Substitutions in a minibinder against a NurA domain-containing protein

The target is a NurA domain-containing protein from Nitrososphaeria.

Target sequence: MHNQLNLQDLESNLESMKKSLINNFSNSYFCKDYKNLIDNKKLVFVDNEEGIPIQSWGIQSEKYSNLKMNRIYPKEDEKLVFGIDSSCIKIAEVEDGGLYAVKGSVGISFKGKPMAHLKIGPLIFYLNEEVFQSLKFDRNVFKLVLFNDEYAKKFLRINIERYIQFWISKLISGCILLIDGSLKSSIFENHLCDIQKIIENSVINRNSIIGISKSSRIKILKYLSYPLIRSTVPSYVDINLIIRSLISKTYGDHLLVKLSSTEYSNILRADVVTYNNDLNSTLGILLYNELINFGYPSTLSLSHHVSVFSNTELASIKSFVKSNYSIREVTHENARSSVLGTSWR

Starting binder sequence: MTEREEVIDLLNQLYLTIEAMAMYIMDERAKYGDDADKDPFYREVKSVFKEAARTFNHVKDNLDKGGYKEQIKALREILEVSREVNSVIL

Predicted complex (target, then binder):
């Protein structure tokens, strides 16, 4: 396929997407709210119970232990590869919320060569209760985000990534969309741009979506990766049964993959959504169109590089904010301590 | 598949989910110590972990005593809750 990418058209649609993102967060974007700083000391319920002992158990089914390794054959079909990533930093703690900067990125490659990249942001958001009410999130979600910086960063990253994924999935057709992470629903997703809608757009437009991740909390996957480590060709193992046992609301075929032929290359999780139910072709087309570095897709590496904040950017953002706003910074960055210090029954 | 075999399959699944939650709990305690208990989500994971472990142990201890339909129901209920929690931590 000779793909005539119109970068001007993509950039113009990206600006429209940026405006939509900013408008949806209008109460947050570059917003300042001044309130009393009142510390209400509350009794924190401390769980002193030790966990219930887990009895020893060996997995008692061959369907978890006899998984077939499948070779991936490159398939000649020229397609653009898109990679989407984000980064988020905390700028300051404010009265009843936090101030954050977020960047999103799109990397675009053809036949293993970078063609273009797009940057969204940095955008500055003030997260407080009003923002969450306007976005109609569950109260429990807003409590997590307002009192824990790691959840706040995850909330903003997921939202900017989902917005970019949603818009890109509508604009492109016949392409491969790489996502850094699992293809699963998140409690932090905006209902307008959730993973299910992104998948629907992509299938309609005959795109494939592939989520790439390196989860380590699933111990059984280490044992299942041994055949892949020794493989001299790109290969995968179907782990659908395991992932669906562990996680609700996941999408696509769940795999362990080795995308390169070299020793010591990464073994990755991949979640693959196809538009035509042809998993082997989809993976083969990916290998034909992507440069793989140490087992990892180079287009995702490009998008990651574009999304990180430079030291100069960080300094400029913090200086601008301090100059223009009266902001009390918390000396301790652990948002958990801040959250729990205000709880009362 | 017999009802007993189904119970064993559900026990396999529940064990995997318990193991994942246990790793999350250990990771958070290693990182934050006692401050981990201040996080409402961490407390929720511990609560689900405890219920899952109790259910697992109870069903395992009574596996040879029949009552498979009740066991299947109990396992499916806690598995659903455990999978939702694991969607956040995995």
């Amino acid at each position: 396929m000779h793909n005539q990418l119109n970068l001007q058209d993509l950039e113009s649609n990206l600006e429209s997407m940026k405006k939509s993102l900013i408008n949806n967060f209008s109460n947050s974007y570059f917003c300042k709210d001044y309130k009393n700083l009142i510390d209400n000391k509350k009794l924190v319920f401390v769980d002193n119970e030790e966990g219930i002992p887990i009895q020893s158990w060996g997995i008692q089914s061959e369907k978890y232990s006899n998984l077939k390794m499948n070779r991936i054959y490159p398939k000649e079909d020229e397609k653009l590869v898109f990679g989407i990533d984000s980064s988020c930093i905390k700028i300051a703690e404010v009265e009843d919320g936090g101030l954050y900067a977020v960047k999103g990125s799109v990397g675009i490659s053809f036949k293993g060569k970078p063609m273009a990249h797009l940057k969204i942001g940095p955008l500055i958001f003030y997260l407080n209760e009003e923002v969450f009410q306007s976005l109609k999130f569950d109260r429990n979600v807003f409590k997590l985000v307002l009192f824990n910086d790691e959840y706040a960063k995850k909330f903003l990253r997921i939202n900017i990534e989902r917005y970019i994924q949603f818009w890109i999935s509508k604009l492109i057709s016949g392409c491969i969309l790489l996502i850094d992470g699992s293809l699963k629903s998140s409690i932090f997703e905006n209902h307008l741009c959730d993973i299910q809608k992104i998948i629907e757009n992509s299938v309609i437009n005959r795109n494939s979506i592939i989520g790439i991740s390196k989860s380590s909390r699933i111990k059984i996957l280490k044992y299942l990766s041994y055949p892949l480590i020794r493989s001299t060709v790109p290969s995968y193992v179907d782990i659908n049964l395991i992932i669906r046992s562990l996680i609700s609301k996941t999408y696509g075929d769940h795999l362990l993959v080795k995308l390169s032929s070299t020793e010591y290359s990464n073994i990755l999780r991949a979640d693959v959504v196809t538009y035509n139910n042809d998993l082997n072709s989809t993976l083969g087309i990916l290998l034909y169109n992507e440069l793989i570095n140490f087992g990892y897709p180079s287009t995702l590496s490009l998008s990651h590089h574009v999304s990180v904040f430079s030291n100069t950017e960080l300094a400029s953002i913090k200086s601008f904010v301090k100059s223009n706003y009266s902001i009390r910074e918390v000396t301790h960055e652990n948002a958990r301590s801040s959250v729990l210090g205000t709880s009362w029954r | 598949m017999t009802e007993r075999e189904e119970v064993i399959d559900l026990l396999n699944q529940l064990y995997l989910t318990i193991e994942a939650m246990a790793m999350y709990i250990m990771d958070e305690r290693a990182k934050y110590g006692d401050d981990a208990d201040k996080d409402p989500f961490y407390r929720e994971v511990k609560s689900v972990f405890k219920e899952a472990a109790r259910t697992f142990n109870h069903v395992k201890d009574n596996l040879d005593k029949g009552g498979y339909k009740e066991q299947i129901k109990a396992l499916r209920e806690i598995l659903e809750v455990s999978r939702e929690v694991n969607s956040v931590i995995l």

All structures and changes in binding described here are computed predictions, not measurements.

The first candidate changes binder Tyr24 to Phe, which appears neutral for predicted binding. Either ring, projecting from helix 1, rests against target Arg217, so the hydroxyl seems dispensable in this setting. The starting design remains the current lead.

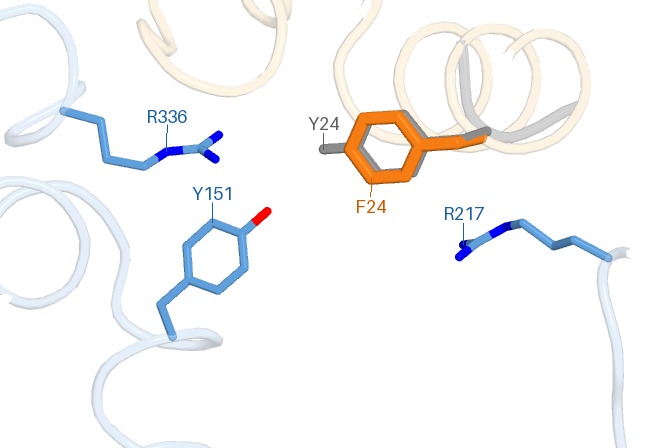
Tyr24 to Phe near target Tyr151, Arg217 and Arg336, with the old side chain gray, the new one orange and target residues blue. The close-ups each come from a single predicted structure, whose polar contacts are dashed; only those that persist from model to model count as bonds in the text.

With Thr17 to Asp, Ile18 to Val and Phe56 to Asp, the binder is predicted to hold the target far less firmly. The original residues, in helices 1 and 3, lie against target Leu246, Ile54 and Trp57, respectively. The candidate cannot be placed reliably, so its contacts are unknown, but charged groups are plausibly costly against these nonpolar side chains. It is discarded.

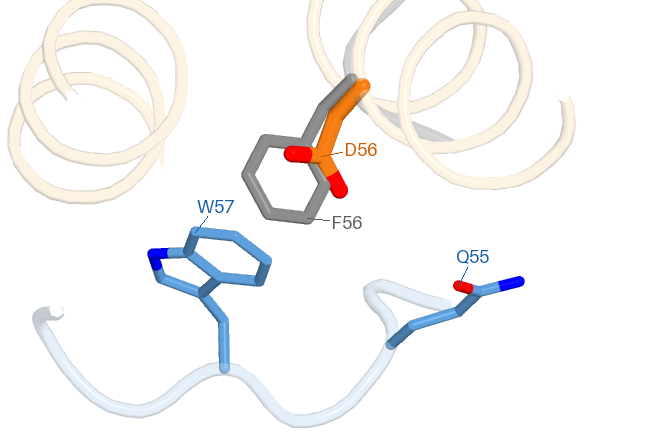
Phe56 to Asp, overlaid on the earlier design's pose, beside target Gln55 and Trp57.

The candidate carrying Ile89 to Met and Leu90 to Glu, at the binder's C-terminus, is expected to bind more loosely. Met89 loses the hydrogen bond that the Ile89 backbone makes to target Arg217. Leu90 nestles among target Arg217, Ile218, Leu246 and Ile247; of these, Glu90 keeps only Ile247, adding a hydrogen bond to Ser216 and a salt bridge to Arg269. The new polar contacts apparently do not repay the losses, and the current lead stands.

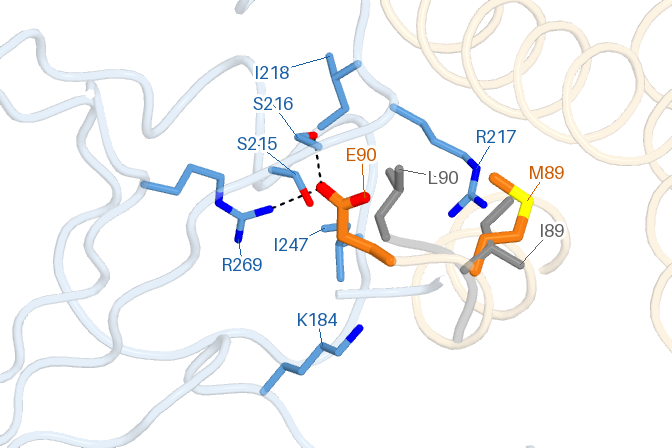
Leu90 to Glu and Ile89 to Met, with target Ser216, Arg217, Ile218, Ile247 and Arg269.

With Phe49 to Tyr and Ser87 to Asp, computed binding comes out stronger than for the current lead. In helix 3, Tyr49 gives up packing against target Ile54 and only grazes Ile52. In helix 4, Asp87 preserves serine's hydrogen bonds to target Lys184 and Ser248, and its charge may suit the lysine, although no salt bridge is seen. Elsewhere, binder Glu28 and Tyr32 gain hydrogen bonds to target Asn148, while some packing against Leu246 disappears. Neither substitution can be credited alone, and both are carried forward.

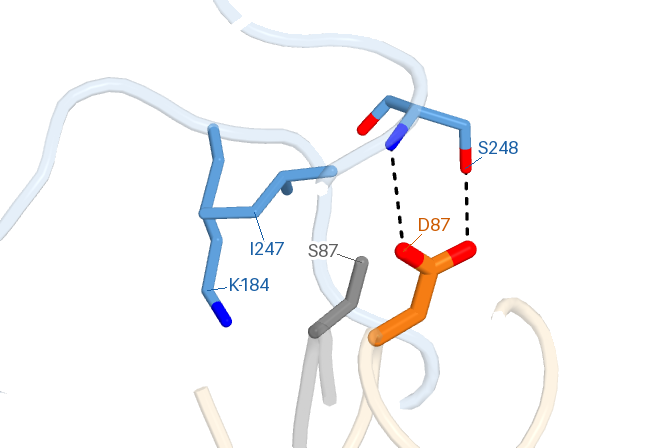
Ser87 to Asp, with target Lys184, Ile247 and Ser248.

Changing Asp9 to Trp, Asp27 to Tyr and Arg83 to Leu appears to compromise predicted binding severely. In the current lead, the two helix 1 aspartates form salt bridges with target Lys63 and Arg217, and Arg83 in helix 4 hydrogen-bonds to the backbone of target Ser245. No dependable complex emerges for the candidate, which is dropped. Removing these polar links together is a likely cause.

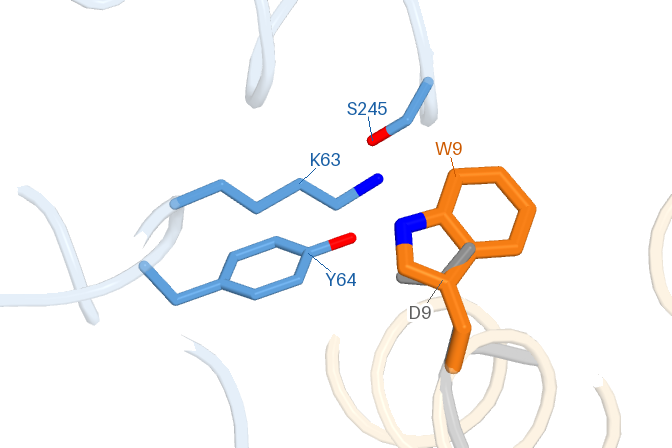
Asp9 to Trp, overlaid on the earlier design's pose, near target Lys63, Tyr64 and Ser245.

With Tyr49 to Leu and Lys50 to Arg in helix 3, the modelled binder holds the target about as firmly. Leu49 loses tyrosine's marginal contact, while Arg50 reproduces lysine's salt bridge to target Glu49 and its packing against Ile52. This suggests that either positive residue serves at position 50 and that position 49 need not be aromatic. The current lead is unchanged.

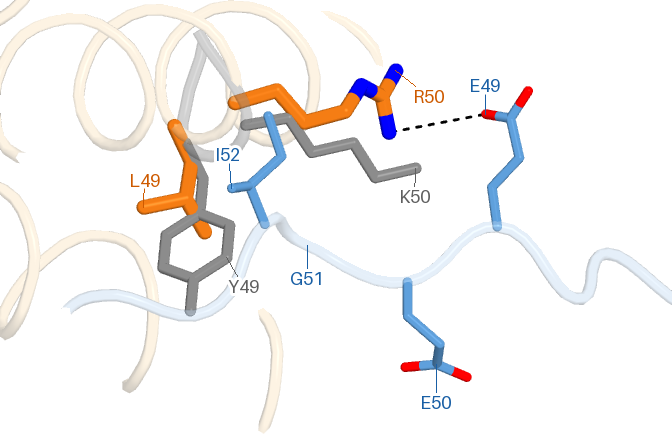
Lys50 to Arg and Tyr49 to Leu, with target Glu49, Glu50, Gly51 and Ile52.

A binder with Ile18 to Trp and Asp61 to Leu is predicted to bind more loosely. Trp18 retains contact with target Ile54 and also reaches Pro53, but binder Ala53 and Arg54 lose their contact with target Ile52. Leu61, in helix 3, cannot make aspartate's hydrogen bond to target Gln55. Either the added bulk or the missing bond could be responsible, and neither substitution is kept.

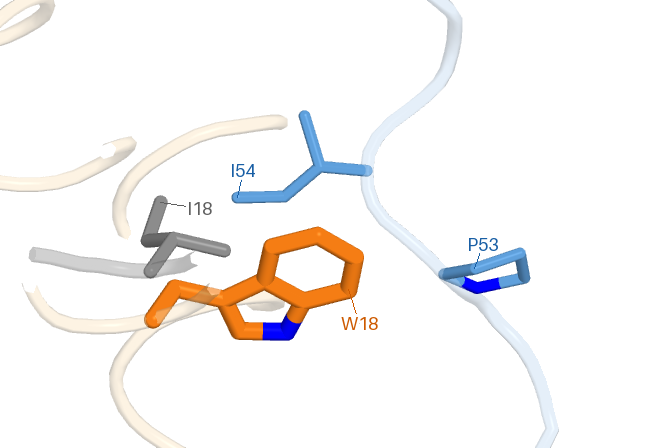
Ile18 to Trp beside target Pro53 and Ile54.

With Tyr49 to Asn and Asp87 to Ser, predicted binding comes out weaker than for the current lead, which is retained. Asn49 makes no lasting contact. Ser87 keeps the backbone-mediated bonds to target Lys184 and Ser248 but here lacks the bond to the Ser248 side chain, and binder Glu28 separates from target Asn148. Since leucine seems tolerated at position 49, the result hints that Asp87 matters, though a penalty from Asn49 cannot be excluded.

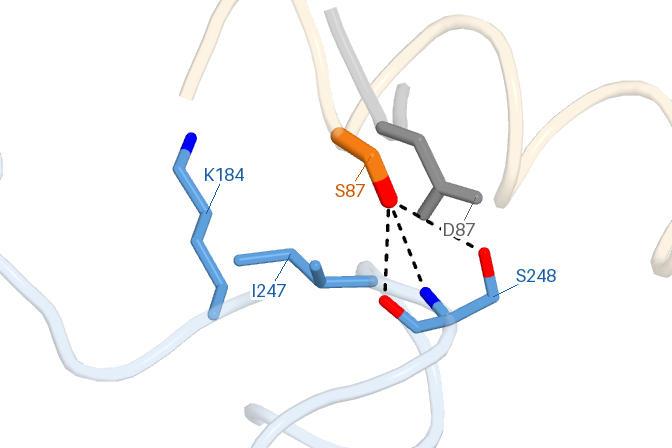
Asp87 to Ser, with target Lys184, Ile247 and Ser248.

Changing Tyr32 to Arg in helix 1 appears to boost computed binding. Tyrosine hydrogen-bonds to target Asn148, whereas arginine lies along that residue and bonds to the backbone of Phe147. Its long, flexible hydrogen-bond donor probably suits that carbonyl. The gain may be partly indirect: binder Arg43 now bonds to the backbone of target Thr342 and binder Glu84 pairs with target Arg345, although binder Tyr24 loses a bond to target Tyr151. This candidate becomes the current lead.

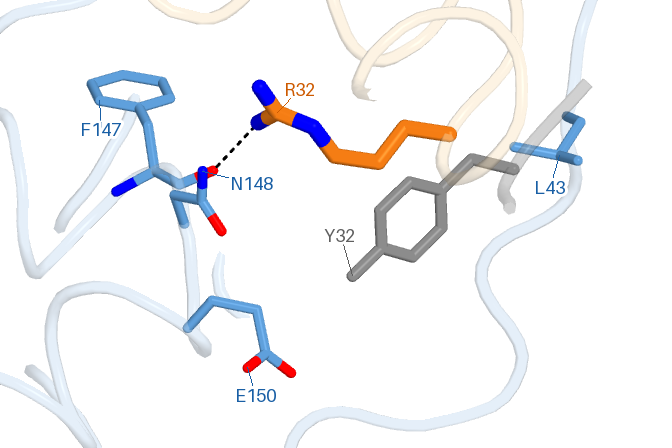
Tyr32 to Arg, with target Leu43, Phe147, Asn148 and Glu150.

With Asn12 to Tyr, Arg32 to His and Asp37 to Asn, the binder is expected to hold the target less firmly. Tyr12, in helix 1, presses against target Trp57, Ser61, Tyr64 and Ile220 but forfeits asparagine's hydrogen bonds to Trp57 and the Gln60 backbone. The shorter His32 does not engage the target steadily. In helix 2, Asn37 removes a negative charge near target Asp47 and bonds to target Glu49, but the losses seem to outweigh this, and the candidate is set aside.

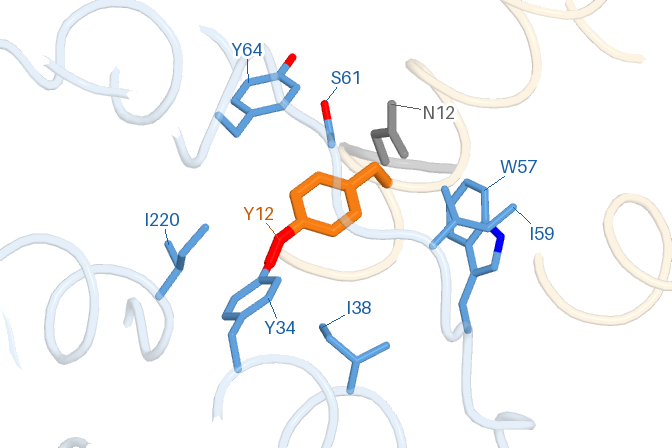
Asn12 to Tyr among target Trp57, Ile59, Ser61, Tyr64 and Ile220.

The candidate with Pro40 to His and Phe41 to Val in helix 3 is predicted to bind far more loosely. Pro40 sits against target Phe147 and Trp344, while His40 finds no stable partner. Val41 still meets target Leu144 and Tyr151 but, unlike phenylalanine, misses Trp344. Binder Glu28 and Arg32 also lose their hydrogen bonds to the target. This aromatic patch seems to require a close nonpolar fit, and the current lead stays.

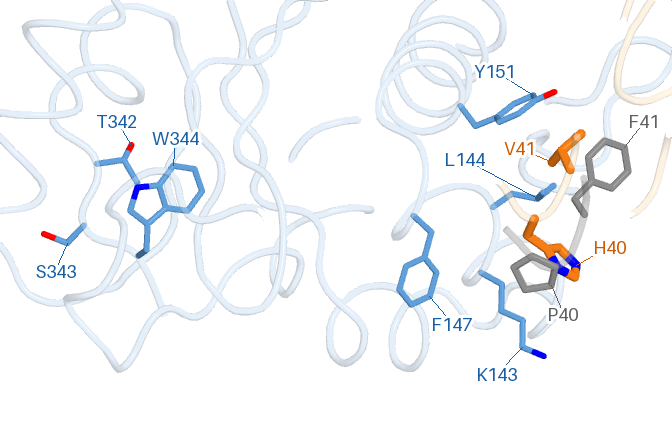
Pro40 to His and Phe41 to Val, with target Leu144, Phe147, Tyr151 and Trp344.

With Ile8 to His and Pro40 to Met, modelled binding comes out far weaker than for the current lead. His8, in helix 1, makes fuller contact with target Trp57 and Gln60, though binder Asn12 loses its bond to the Gln60 backbone. Met40 leaves target Phe147 and Trp344, and the bonds from binder Glu28 and Arg32 again vanish. The recurrence suggests that proline's compact, rigid ring matters more than hydrophobicity alone, although neither candidate isolates it. Both substitutions are rejected.

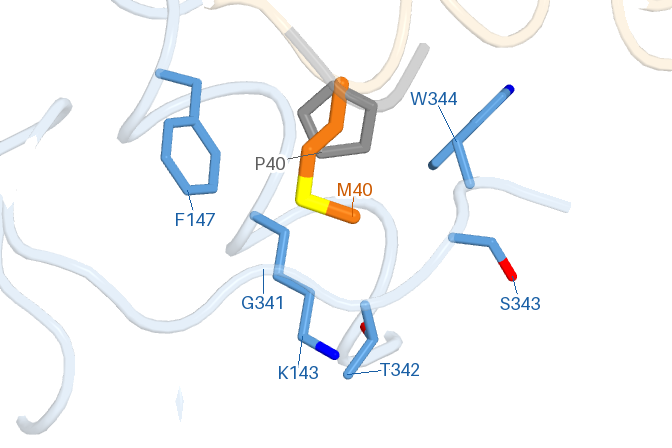
Pro40 to Met, with target Lys143, Phe147, Thr342 and Trp344.

Changing Gln13 to Asp and Glu84 to Ile appears to compromise predicted binding. In helix 1, Asp13 trades contact with target Ser245 for a salt bridge to Lys63 and a hydrogen bond to Tyr64. In helix 4, Ile84 loses the salt bridge to target Arg345, and the bridge from binder Lys50 to target Glu49 also breaks. The lost pairings may outweigh the gains, and the candidate is not adopted.

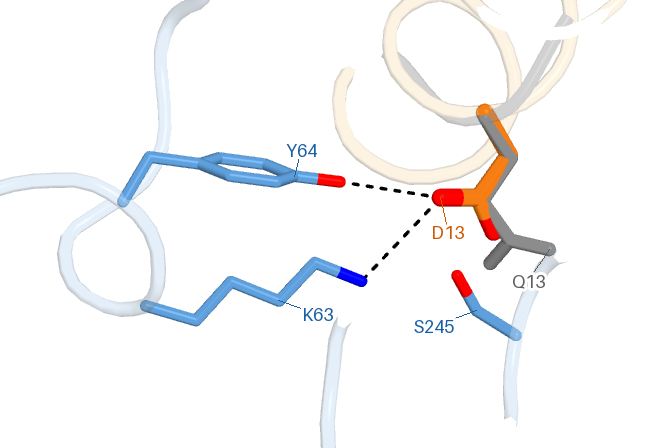
Gln13 to Asp, with target Lys63, Tyr64 and Ser245.

With Asn12 to Asp, Thr17 to Gly and Ala53 to Val, the binder is predicted to hold the target more firmly. Asp12 keeps asparagine's contacts and adds hydrogen bonds to the side chain and backbone of target Ser61, while binder Gln13 gains one to target Tyr64. Gly17, like threonine, only brushes target Leu246, and Val53 loses alanine's contact with target Ile52. A carboxylate accepting hydrogen bonds from the target loop is the most evident explanation, but it is not tested separately. All three substitutions are kept.

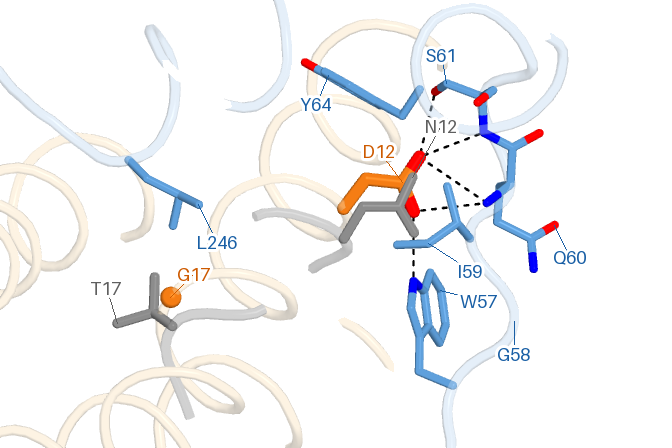
Asn12 to Asp and Thr17 to Gly, with target Trp57, Gln60, Ser61, Tyr64 and Leu246.

This candidate is the best overall, with a confidently modelled interface and far better predicted binding than the starting design. It carries Asp12, Gly17, Arg32, Tyr49, Val53 and Asp87.

Final binder sequence: MTEREEVIDLLDQLYLGIEAMAMYIMDERAKRGDDADKDPFYREVKSVYKEAVRTFNHVKDNLDKGGYKEQIKALREILEVSREVNDVIL

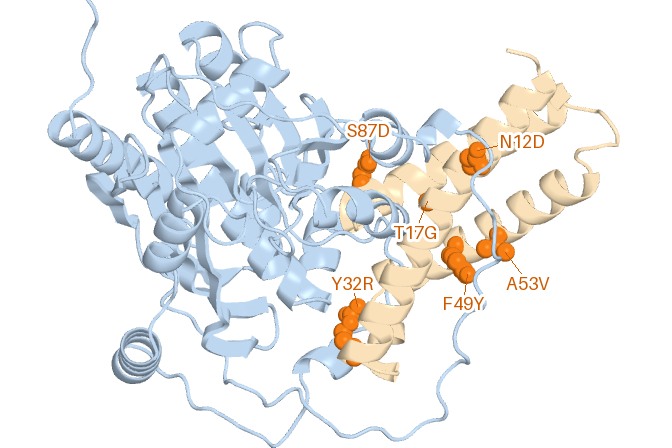
The final complex, with the target pale blue, the binder pale orange and side chains that differ from the start as orange spheres.

The predictions favor a binder that covers the target's separate nonpolar patches with closely fitting side chains. Binder Leu11, Tyr15 and Phe56 meet target Trp57; binder Leu16 and Leu90 meet target Leu246 and nearby isoleucines; and binder Pro40 and Phe41 fit target Phe147, Tyr151 and Trp344. Around these, they favor a small hydrogen-bond acceptor at binder position 12, arginine at 32 and probably aspartate at 87, with acidic residues retained at 9, 27 and 84 opposite target Lys63, Arg217 and Arg345. Only the benefit of Arg32 is shown in isolation, and binder positions 24, 49 and 50 appear to allow conservative changes. Judging from combined substitutions, the predictions disfavor replacing Pro40, shrinking Phe41, placing acids against nonpolar patches, and exchanging salt bridges or hydrogen bonds for bulky or nonpolar side chains.